Interviewer: The target is a bacterial protein with a 2Fe-2S ferredoxin-type domain. Its site is mostly loops, with a few helical residues, and the binder is an 81-residue minibinder.

Target: MPNQPQVFIANRSLTITVNPAYSLLNNYLMQRIPVQTLCGGKAACGRCRFRVLAGRTHLSPVRPAELARLGETLIAAGWRLSCQSHALRDLTIELPEMDEELEP

Starting binder: SARLRAEMKRIADKFIATGSPEELLADLDRATAPYDDPGPDLVFALDYAVENYPDRADDLFAAFQKDPEYAFHYRAWLVLQ

Predicted complex (target, then binder):
Amino acid sequence: MPNQPQVFIANRSLTITVNPAYSLLNNYLMQRIPVQTLCGGKAACGRCRFRVLAGRTHLSPVRPAELARLGETLIAAGWRLSCQSHALRDLTIELPEMDEELEP
Amino acid sequence: SARLRAEMKRIADKFIATGSPEELLADLDRATAPYDDPGPDLVFALDYAVENYPDRADDLFAAFQKDPEYAFHYRAWLVLQ
């Protein structure tokens, strides 16, 4: 499928192809990409956060639960939740490592 | 999920019969609420409509586009075509 979006995970030097019907979190899980998650995609824990480096307009709109969990400042700085986000076109992101300490 | 896909079929069939975008969106909200990532099942609903109601599928597409959430899933479906 040459038109499926590609996500470059810059801090991991890794490119994956994603299915836009699934959330980014589910794309990671289906492809066995290490990603933090505690709540399993309910936007409650915030552990699946990632930062967009390029292609911000290629993502699904920010959802209310996403805004509530991350707050306006982090959203403005490019942070999103993988469980609440779908990619329609190519992205470049940073995805925290499994051992990286994240704010609650 | 097989359960949500069965519900997507019923909702699509009902929309074809009623022609009510408002009832469609309400039905989609209700059916998807228990699920963390209903995107694949919403895409399935669009595939189902094209296969089973090719003359009326455009009405369903227009109804999805009345709400930003469902409009996004319609755009995801377009990418997959």

How are designs judged?

Designer: Each is compared with the reference, the best design so far. None has been made or tested, so structures and binding effects are all predictions. Mutated residues are always the binder's, and the residues they touch are the target's.

Interviewer: Take isoleucine in place of Glu69, which salt-bridges target Arg63, and phenylalanine in place of His73, which grazes Arg63 and His86. Do these helix 5 mutations improve or worsen binding?

Designer: They improve predicted binding and are kept. Phe73 rests against His86, while Ile69 only brushes Arg63, and binder Asp37 loses its His86 hydrogen bond. Nonpolar packing may outweigh the lost polar contacts.

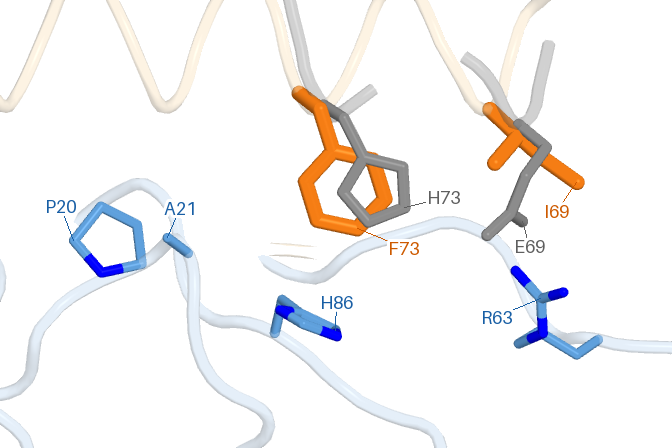
Phenylalanine in place of His73 and isoleucine in place of Glu69 (old gray, new orange), with target Arg63 and His86 (blue). Here and below, any dashes link polar atoms that lie close in one sampled model; the text goes by what most predictions agree on, which may be fewer bonds.

Interviewer: Does alanine in place of Gly39, which grazes Ala21, with tyrosine in place of Phe72, which lies against Ser60, His86 and Leu88, make the binder stickier?

Designer: No, far less sticky in the prediction, with no reliable pose. The added methyl or hydroxyl may crowd a close fit.

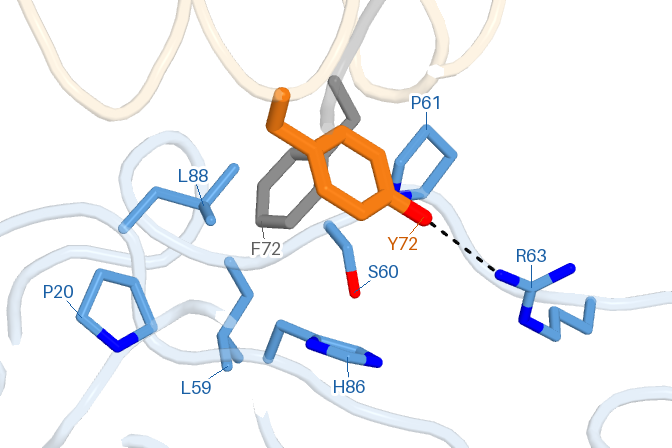
Tyrosine in place of Phe72, with target Ser60, His86 and Leu88.

Interviewer: Consider glutamate in place of Tyr35, glutamate in place of Arg75 and valine in place of Ala76. Tyr35 has no steady partner, Arg75 touches Leu88, and Ala76 touches Pro20. Does association weaken or strengthen?

Designer: It is predicted to strengthen, making this the reference. Val76 spans Pro20 and Ala21, while Glu35 skims Arg63 and Glu75 skims Leu88. Binder Thr32 gains a backbone hydrogen bond to Arg63, and Asp37 regains His86. Fuller packing and a better-seated loop may both contribute.

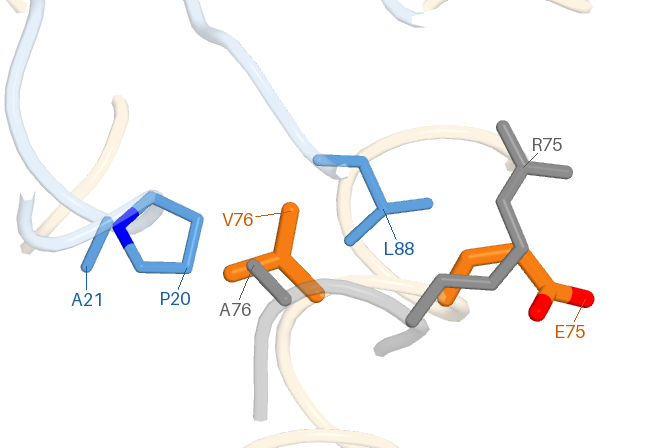
Valine in place of Ala76 and glutamate in place of Arg75, with target Pro20, Ala21 and Leu88.

Interviewer: Do methionine in place of Ile16 and alanine in place of Arg30, both without steady target contacts, improve or worsen binding?

Designer: Neither; the prediction looks neutral, so the reference stays. These positions in helices 1 and 2 remain off the interface.

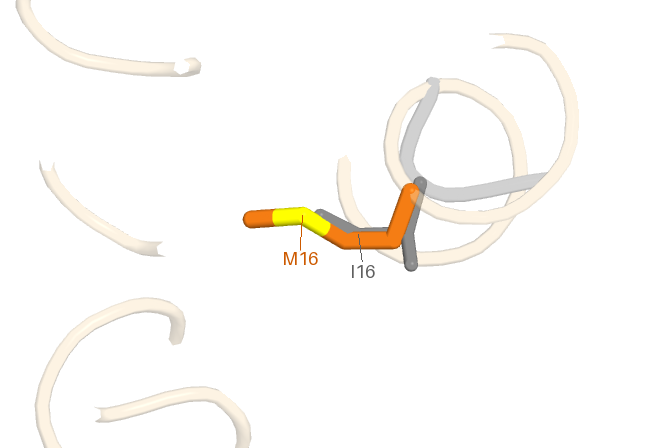
Methionine in place of Ile16, with no target residue nearby.

Interviewer: Does glutamate in place of Ala17, off the interface, with alanine in place of Val79, which rests on Leu88, make it stickier?

Designer: No, about equally sticky as modelled, and neither is kept. Glu17 finds no partner, and Ala79 only brushes Met1, Asn3 and Leu88, suggesting that valine's contact contributes little.

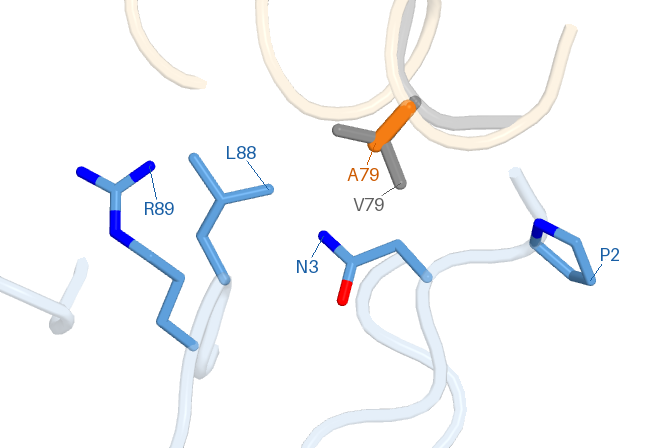
Alanine in place of Val79, with target Asn3 and Leu88.

Interviewer: Does alanine in place of Arg30 with lysine in place of Glu51, both off the interface, weaken or strengthen association?

Designer: It is predicted to do neither, and the reference stands. Neither new residue engages the target, and binder Val79's added contact with Asn3 seems unimportant.

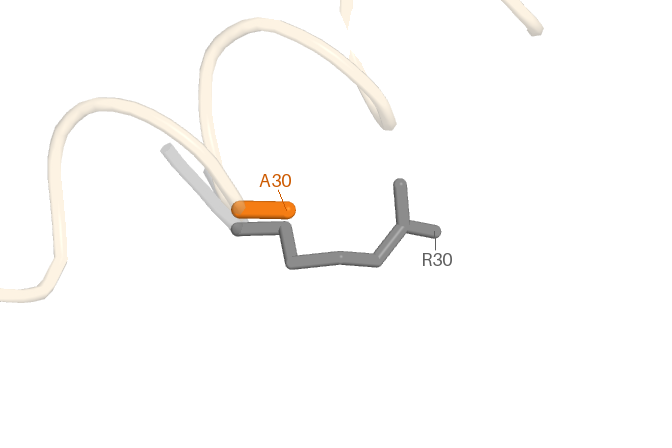
Alanine in place of Arg30, with no target residue nearby.

Interviewer: Now alanine in place of Arg30 accompanies isoleucine in place of Thr32, a loop residue whose backbone hydrogen-bonds Arg63. Does binding improve or worsen?

Designer: Predicted binding improves, and both mutations join the reference. Ile32 only grazes Arg63, but the backbone of binder Ala33 now bonds to it, while Pro34 meets target Ala65 and bonds through its backbone to Gln84. Binder Asp36 loses its Lys42 salt bridge. The loop seems to settle differently, though neither mutation appears alone.

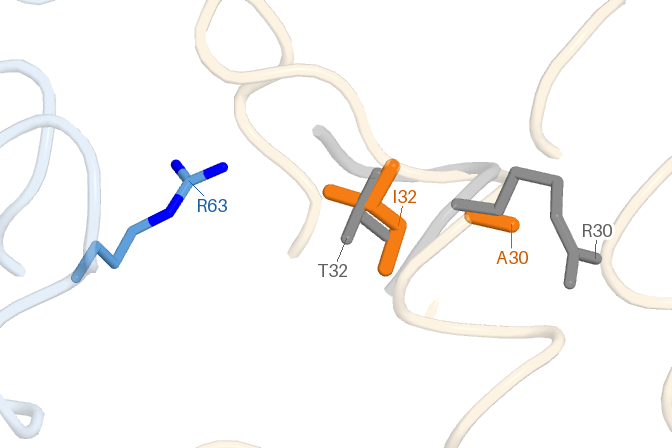
Isoleucine in place of Thr32 and alanine in place of Arg30, with target Arg63.

Interviewer: Does aspartate in place of Ala33, backbone-bonded to Arg63, with tyrosine in place of Val79, against Leu88, make it stickier?

Designer: No, less sticky by prediction. Asp33 keeps the bond, and Tyr79 adds packing and hydrogen bonds to the backbone of Asn3 and Gln4. The contacts don't explain the decline.

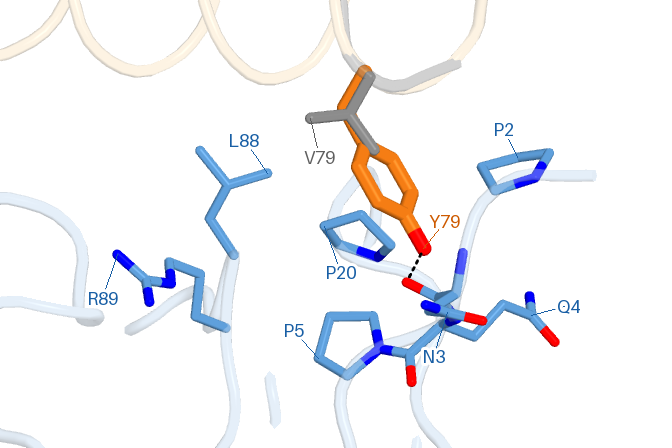
Tyrosine in place of Val79, with target Asn3, Gln4 and Leu88.

Interviewer: In helix 3, take glutamine in place of Pro38, which skims Arg63, and leucine in place of Gly39, which skims Ala21 and His86. Does association weaken or strengthen?

Designer: Computed association weakens greatly. Gln38 meets Tyr22, and Leu39 lies against Ala21 with a backbone hydrogen bond, but binder Val76 loses Ala21. Bulk here may displace the neighbouring packing.

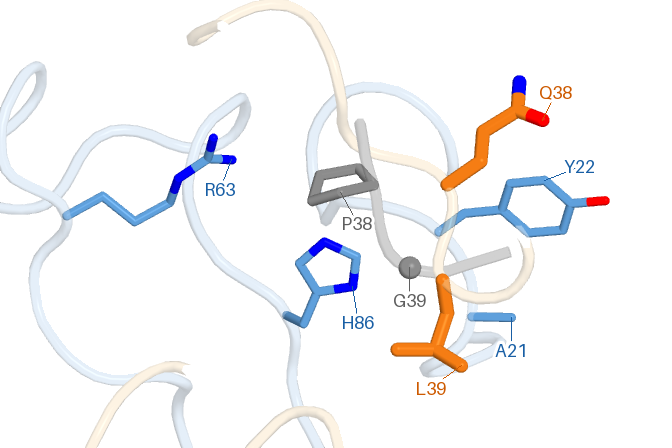
Leucine in place of Gly39 and glutamine in place of Pro38, with target Ala21 and Tyr22.

Interviewer: What about aspartate in place of Ile69, now against Pro61 and Arg63, and glutamate in place of Leu80, lightly touching Asn19, Pro20 and Ala21? Better or worse binding?

Designer: Far worse, as predicted. Asp69 salt-bridges Arg63 and Glu80 grazes Asn3, but binder Ala33 and Pro34 lose their hold. An acid at 69 may draw Arg63 away from the loop.

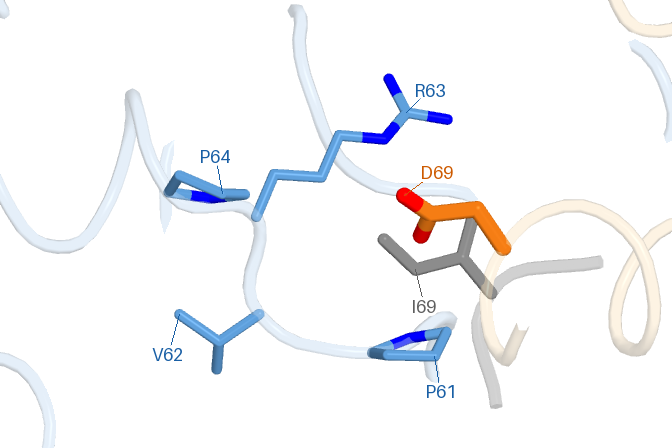
Aspartate in place of Ile69, with target Pro61 and Arg63.

Interviewer: Does glutamine in place of Ala33, bonded to Arg63, with histidine in place of Pro34, which holds Ala65 and Gln84, make it stickier?

Designer: No, it is expected to be less sticky. Neither new residue has a steady partner, and binder Glu35 and Asp36 lose contacts too. Proline's rigidity may help shape this loop.

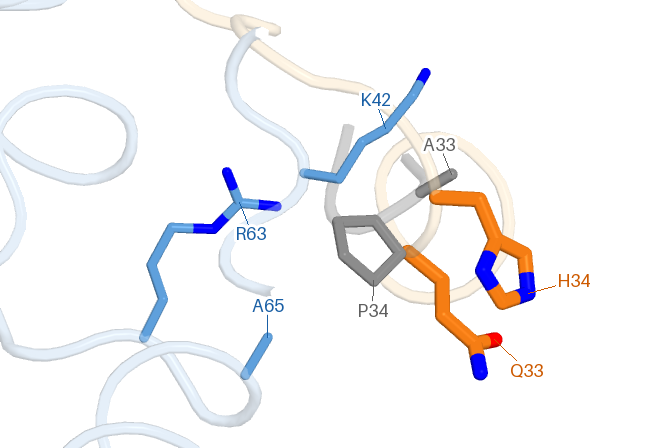
Histidine in place of Pro34 and glutamine in place of Ala33, with target Arg63 and Ala65.

Interviewer: Consider histidine in place of Ile32, tyrosine in place of Asp36 and isoleucine in place of Val76. Ile32 grazes Arg63, Asp36's backbone bonds to it, and Val76 covers Pro20 and Ala21. Does association weaken or strengthen?

Designer: It weakens sharply in the prediction. His32 and Tyr36 only brush the target, Ile76 trades Ala21 for His86, and binder Asp37 loses a bond to Ser23. The larger residues may unseat the loop.

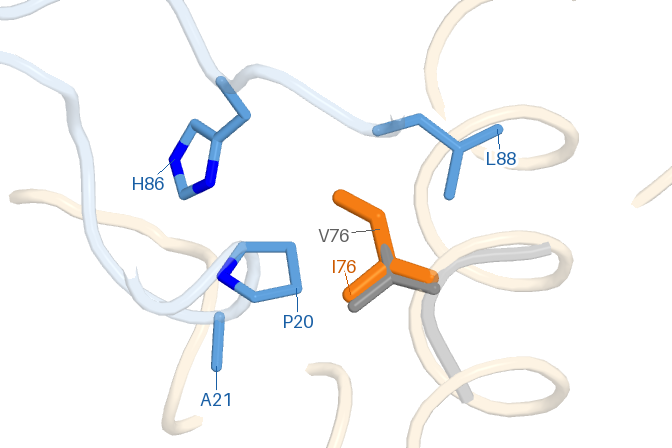
Isoleucine in place of Val76, with target Pro20, Ala21 and His86.

Interviewer: Take lysine in place of Glu35, serine in place of Asp37 and phenylalanine in place of Pro40. Glu35 touches Lys42, Asp37 hydrogen-bonds Ser23, Asn26 and His86, and Pro40 touches Tyr22. Does binding improve or worsen?

Designer: Predicted binding worsens greatly. Lys35 and Phe40 make backbone bonds to Arg63 and Ala21 respectively, but Ser37 keeps only glancing contacts. Serine, short and uncharged, probably cannot sustain aspartate's network.

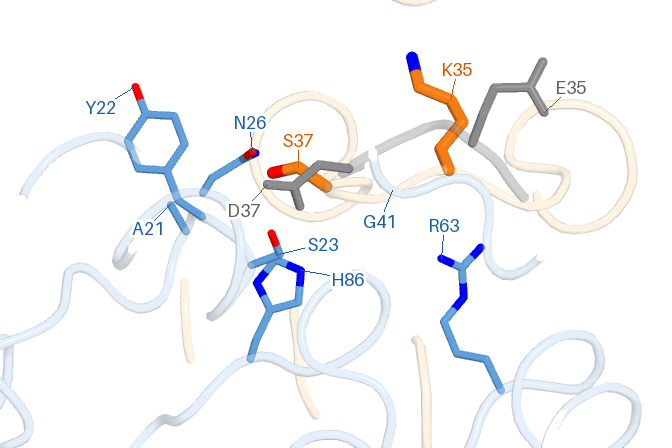
Serine in place of Asp37 and lysine in place of Glu35, with target Ser23, Asn26 and Arg63.

Interviewer: Does histidine in place of Pro34, the partner of Ala65 and Gln84, with glycine in place of Phe72, nestled among Leu59, Ser60, Pro61, His86 and Leu88, make it stickier?

Designer: No, far less sticky as modelled, without a dependable pose. Glycine probably leaves that patch uncovered and loosens the helix, on top of any loop disturbance.

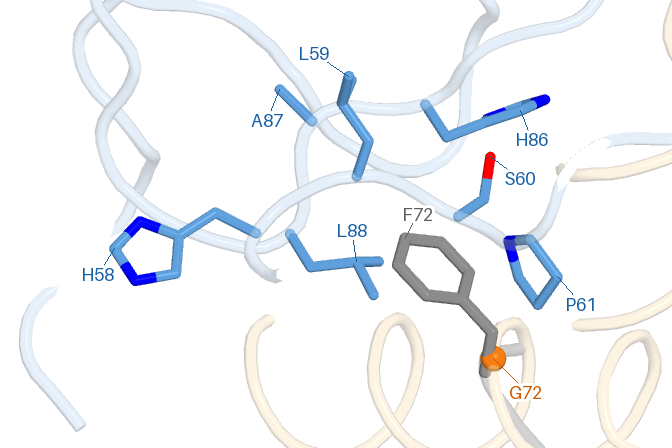
Glycine in place of Phe72, with target Ser60, His86 and Leu88.

Interviewer: Consider aspartate in place of Glu35, glutamate in place of Asp37 and arginine in place of Phe73. The originals meet Lys42, the Ser23 region and His86 respectively. Does association weaken or strengthen?

Designer: It is predicted to weaken greatly, and no trustworthy pose emerges. Glutamate may be too long for the network, or arginine may suit His86 poorly.

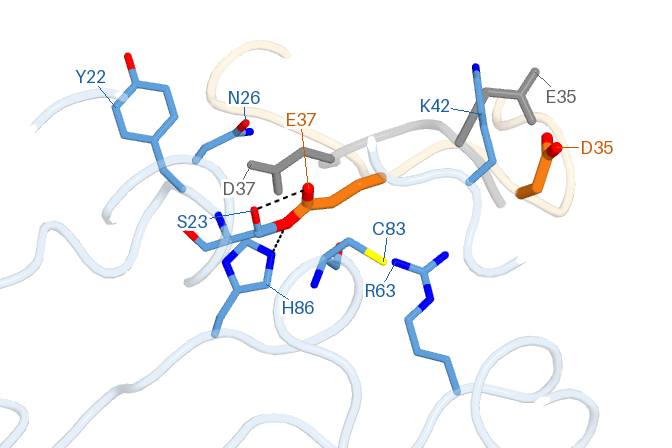
Glutamate in place of Asp37 and aspartate in place of Glu35, with target Ser23, Lys42 and His86.

Interviewer: Take aspartate in place of Ile32, aspartate in place of Glu35 and alanine in place of Gly39, beside Arg63, Lys42 and Ala21 respectively. Does binding improve or worsen?

Designer: Computed binding worsens steeply. Asp32 salt-bridges Arg63, Asp35 keeps Lys42, and Ala39 presses on Ala21, while binder Ala33 loses its bond. Diverting Arg63 or crowding position 39 could be responsible.

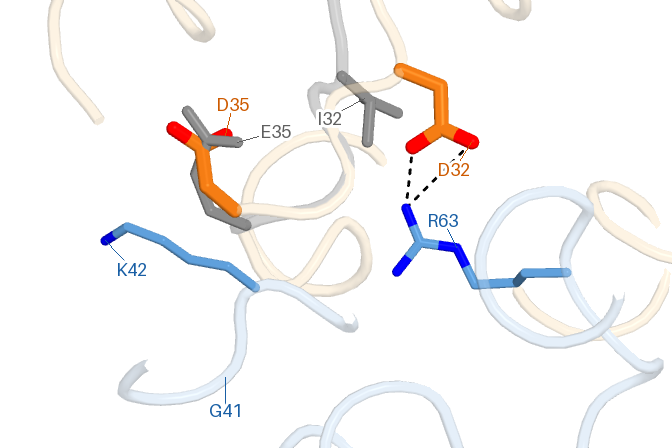
Aspartate in place of both Glu35 and Ile32, with target Lys42 and Arg63.

Interviewer: Does glutamate in place of Pro34, which holds Ala65 and Gln84, with tryptophan in place of Glu35, against Lys42, make it stickier?

Designer: No, far less sticky by prediction. Glu34 has no steady partner, and Trp35's backbone bonds to Arg63, which loses binder Ala33 and Ile69. The loop apparently shifts out of register.

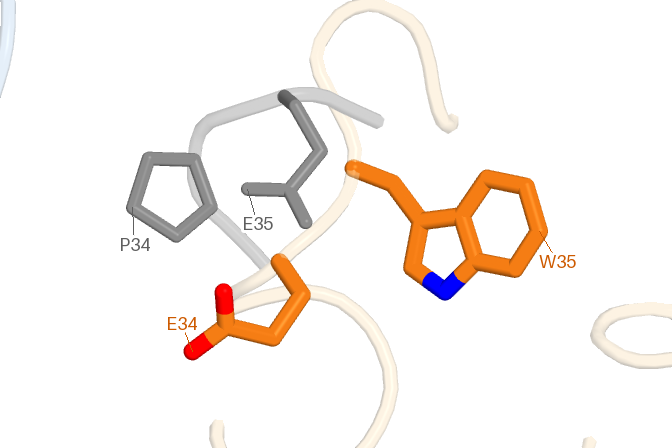
Glutamate in place of Pro34 and tryptophan in place of Glu35, with the old binder overlaid on the new pose and no target residue nearby.

Interviewer: Consider tryptophan in place of Gly39, beside Ala21; valine in place of Phe72, on the Leu88 patch; and methionine in place of Val76, on Pro20 and Ala21. Does association weaken or strengthen?

Designer: Modelled association weakens greatly, leaving the pose uncertain. Tryptophan and methionine may overfill their spaces while valine underfills its own.

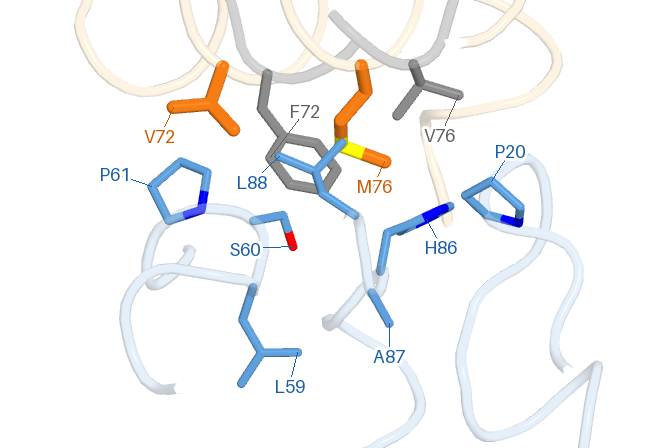
Valine in place of Phe72 and methionine in place of Val76, with target Pro20, His86 and Leu88.

Interviewer: Take glutamate in place of Ala33, bonded to Arg63; asparagine in place of Asp37, bonded to Ser23, Asn26 and His86; and glutamine in place of Pro38, which grazes Arg63. Does binding improve or worsen?

Designer: It worsens greatly in the prediction. Glu33 and Gln38 merely brush Arg63. Asn37 still touches Tyr22 but hydrogen-bonds only to Ser23's backbone, suggesting the network needs aspartate's charge as well as its size.

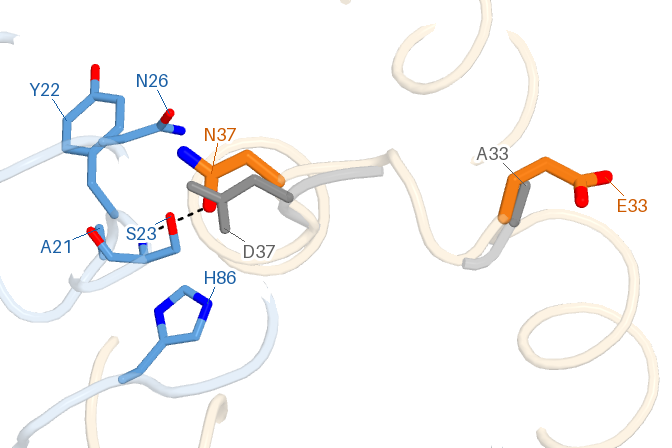
Asparagine in place of Asp37 and glutamate in place of Ala33, with target Ser23, Asn26 and His86.

Interviewer: Which design is best overall?

Designer: The reference carrying Ala30, Ile32, Glu35, Ile69, Phe73, Glu75 and Val76. It is predicted to bind far better than the start, with a confidently modelled interface.

Its sequence: SARLRAEMKRIADKFIATGSPEELLADLDAAIAPEDDPGPDLVFALDYAVENYPDRADDLFAAFQKDPIYAFFYEVWLVLQ

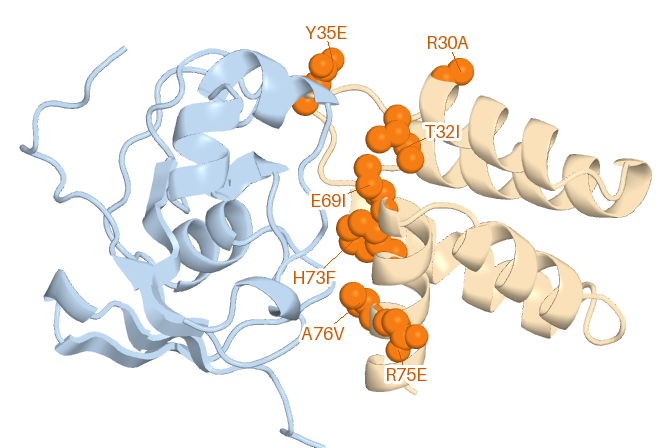
The final complex, with the target pale blue, the binder pale orange and side chains that differ from the start as orange spheres.

Interviewer: What does this target want from a binder?

Designer: The predictions favor a well-shaped loop beside a nonpolar helix face. In the loop, Asp37 bonds to target Ser23, Asn26 and His86, the backbones of 33 and 36 hold Arg63, and Pro34 meets Ala65 and Gln84. On helix 5, they favor aromatic Phe72 and Phe73 around target His86, branched Ile69 against Pro61 and Arg63, and compact Val76 on Pro20 and Ala21.

They disfavor designs that enlarge Gly39, replace Pro34, Asp37 or Phe72, or offer Arg63 a salt bridge at the cost of the loop's backbone bonding. Because the mutations come in groups, each of these preferences remains an inference.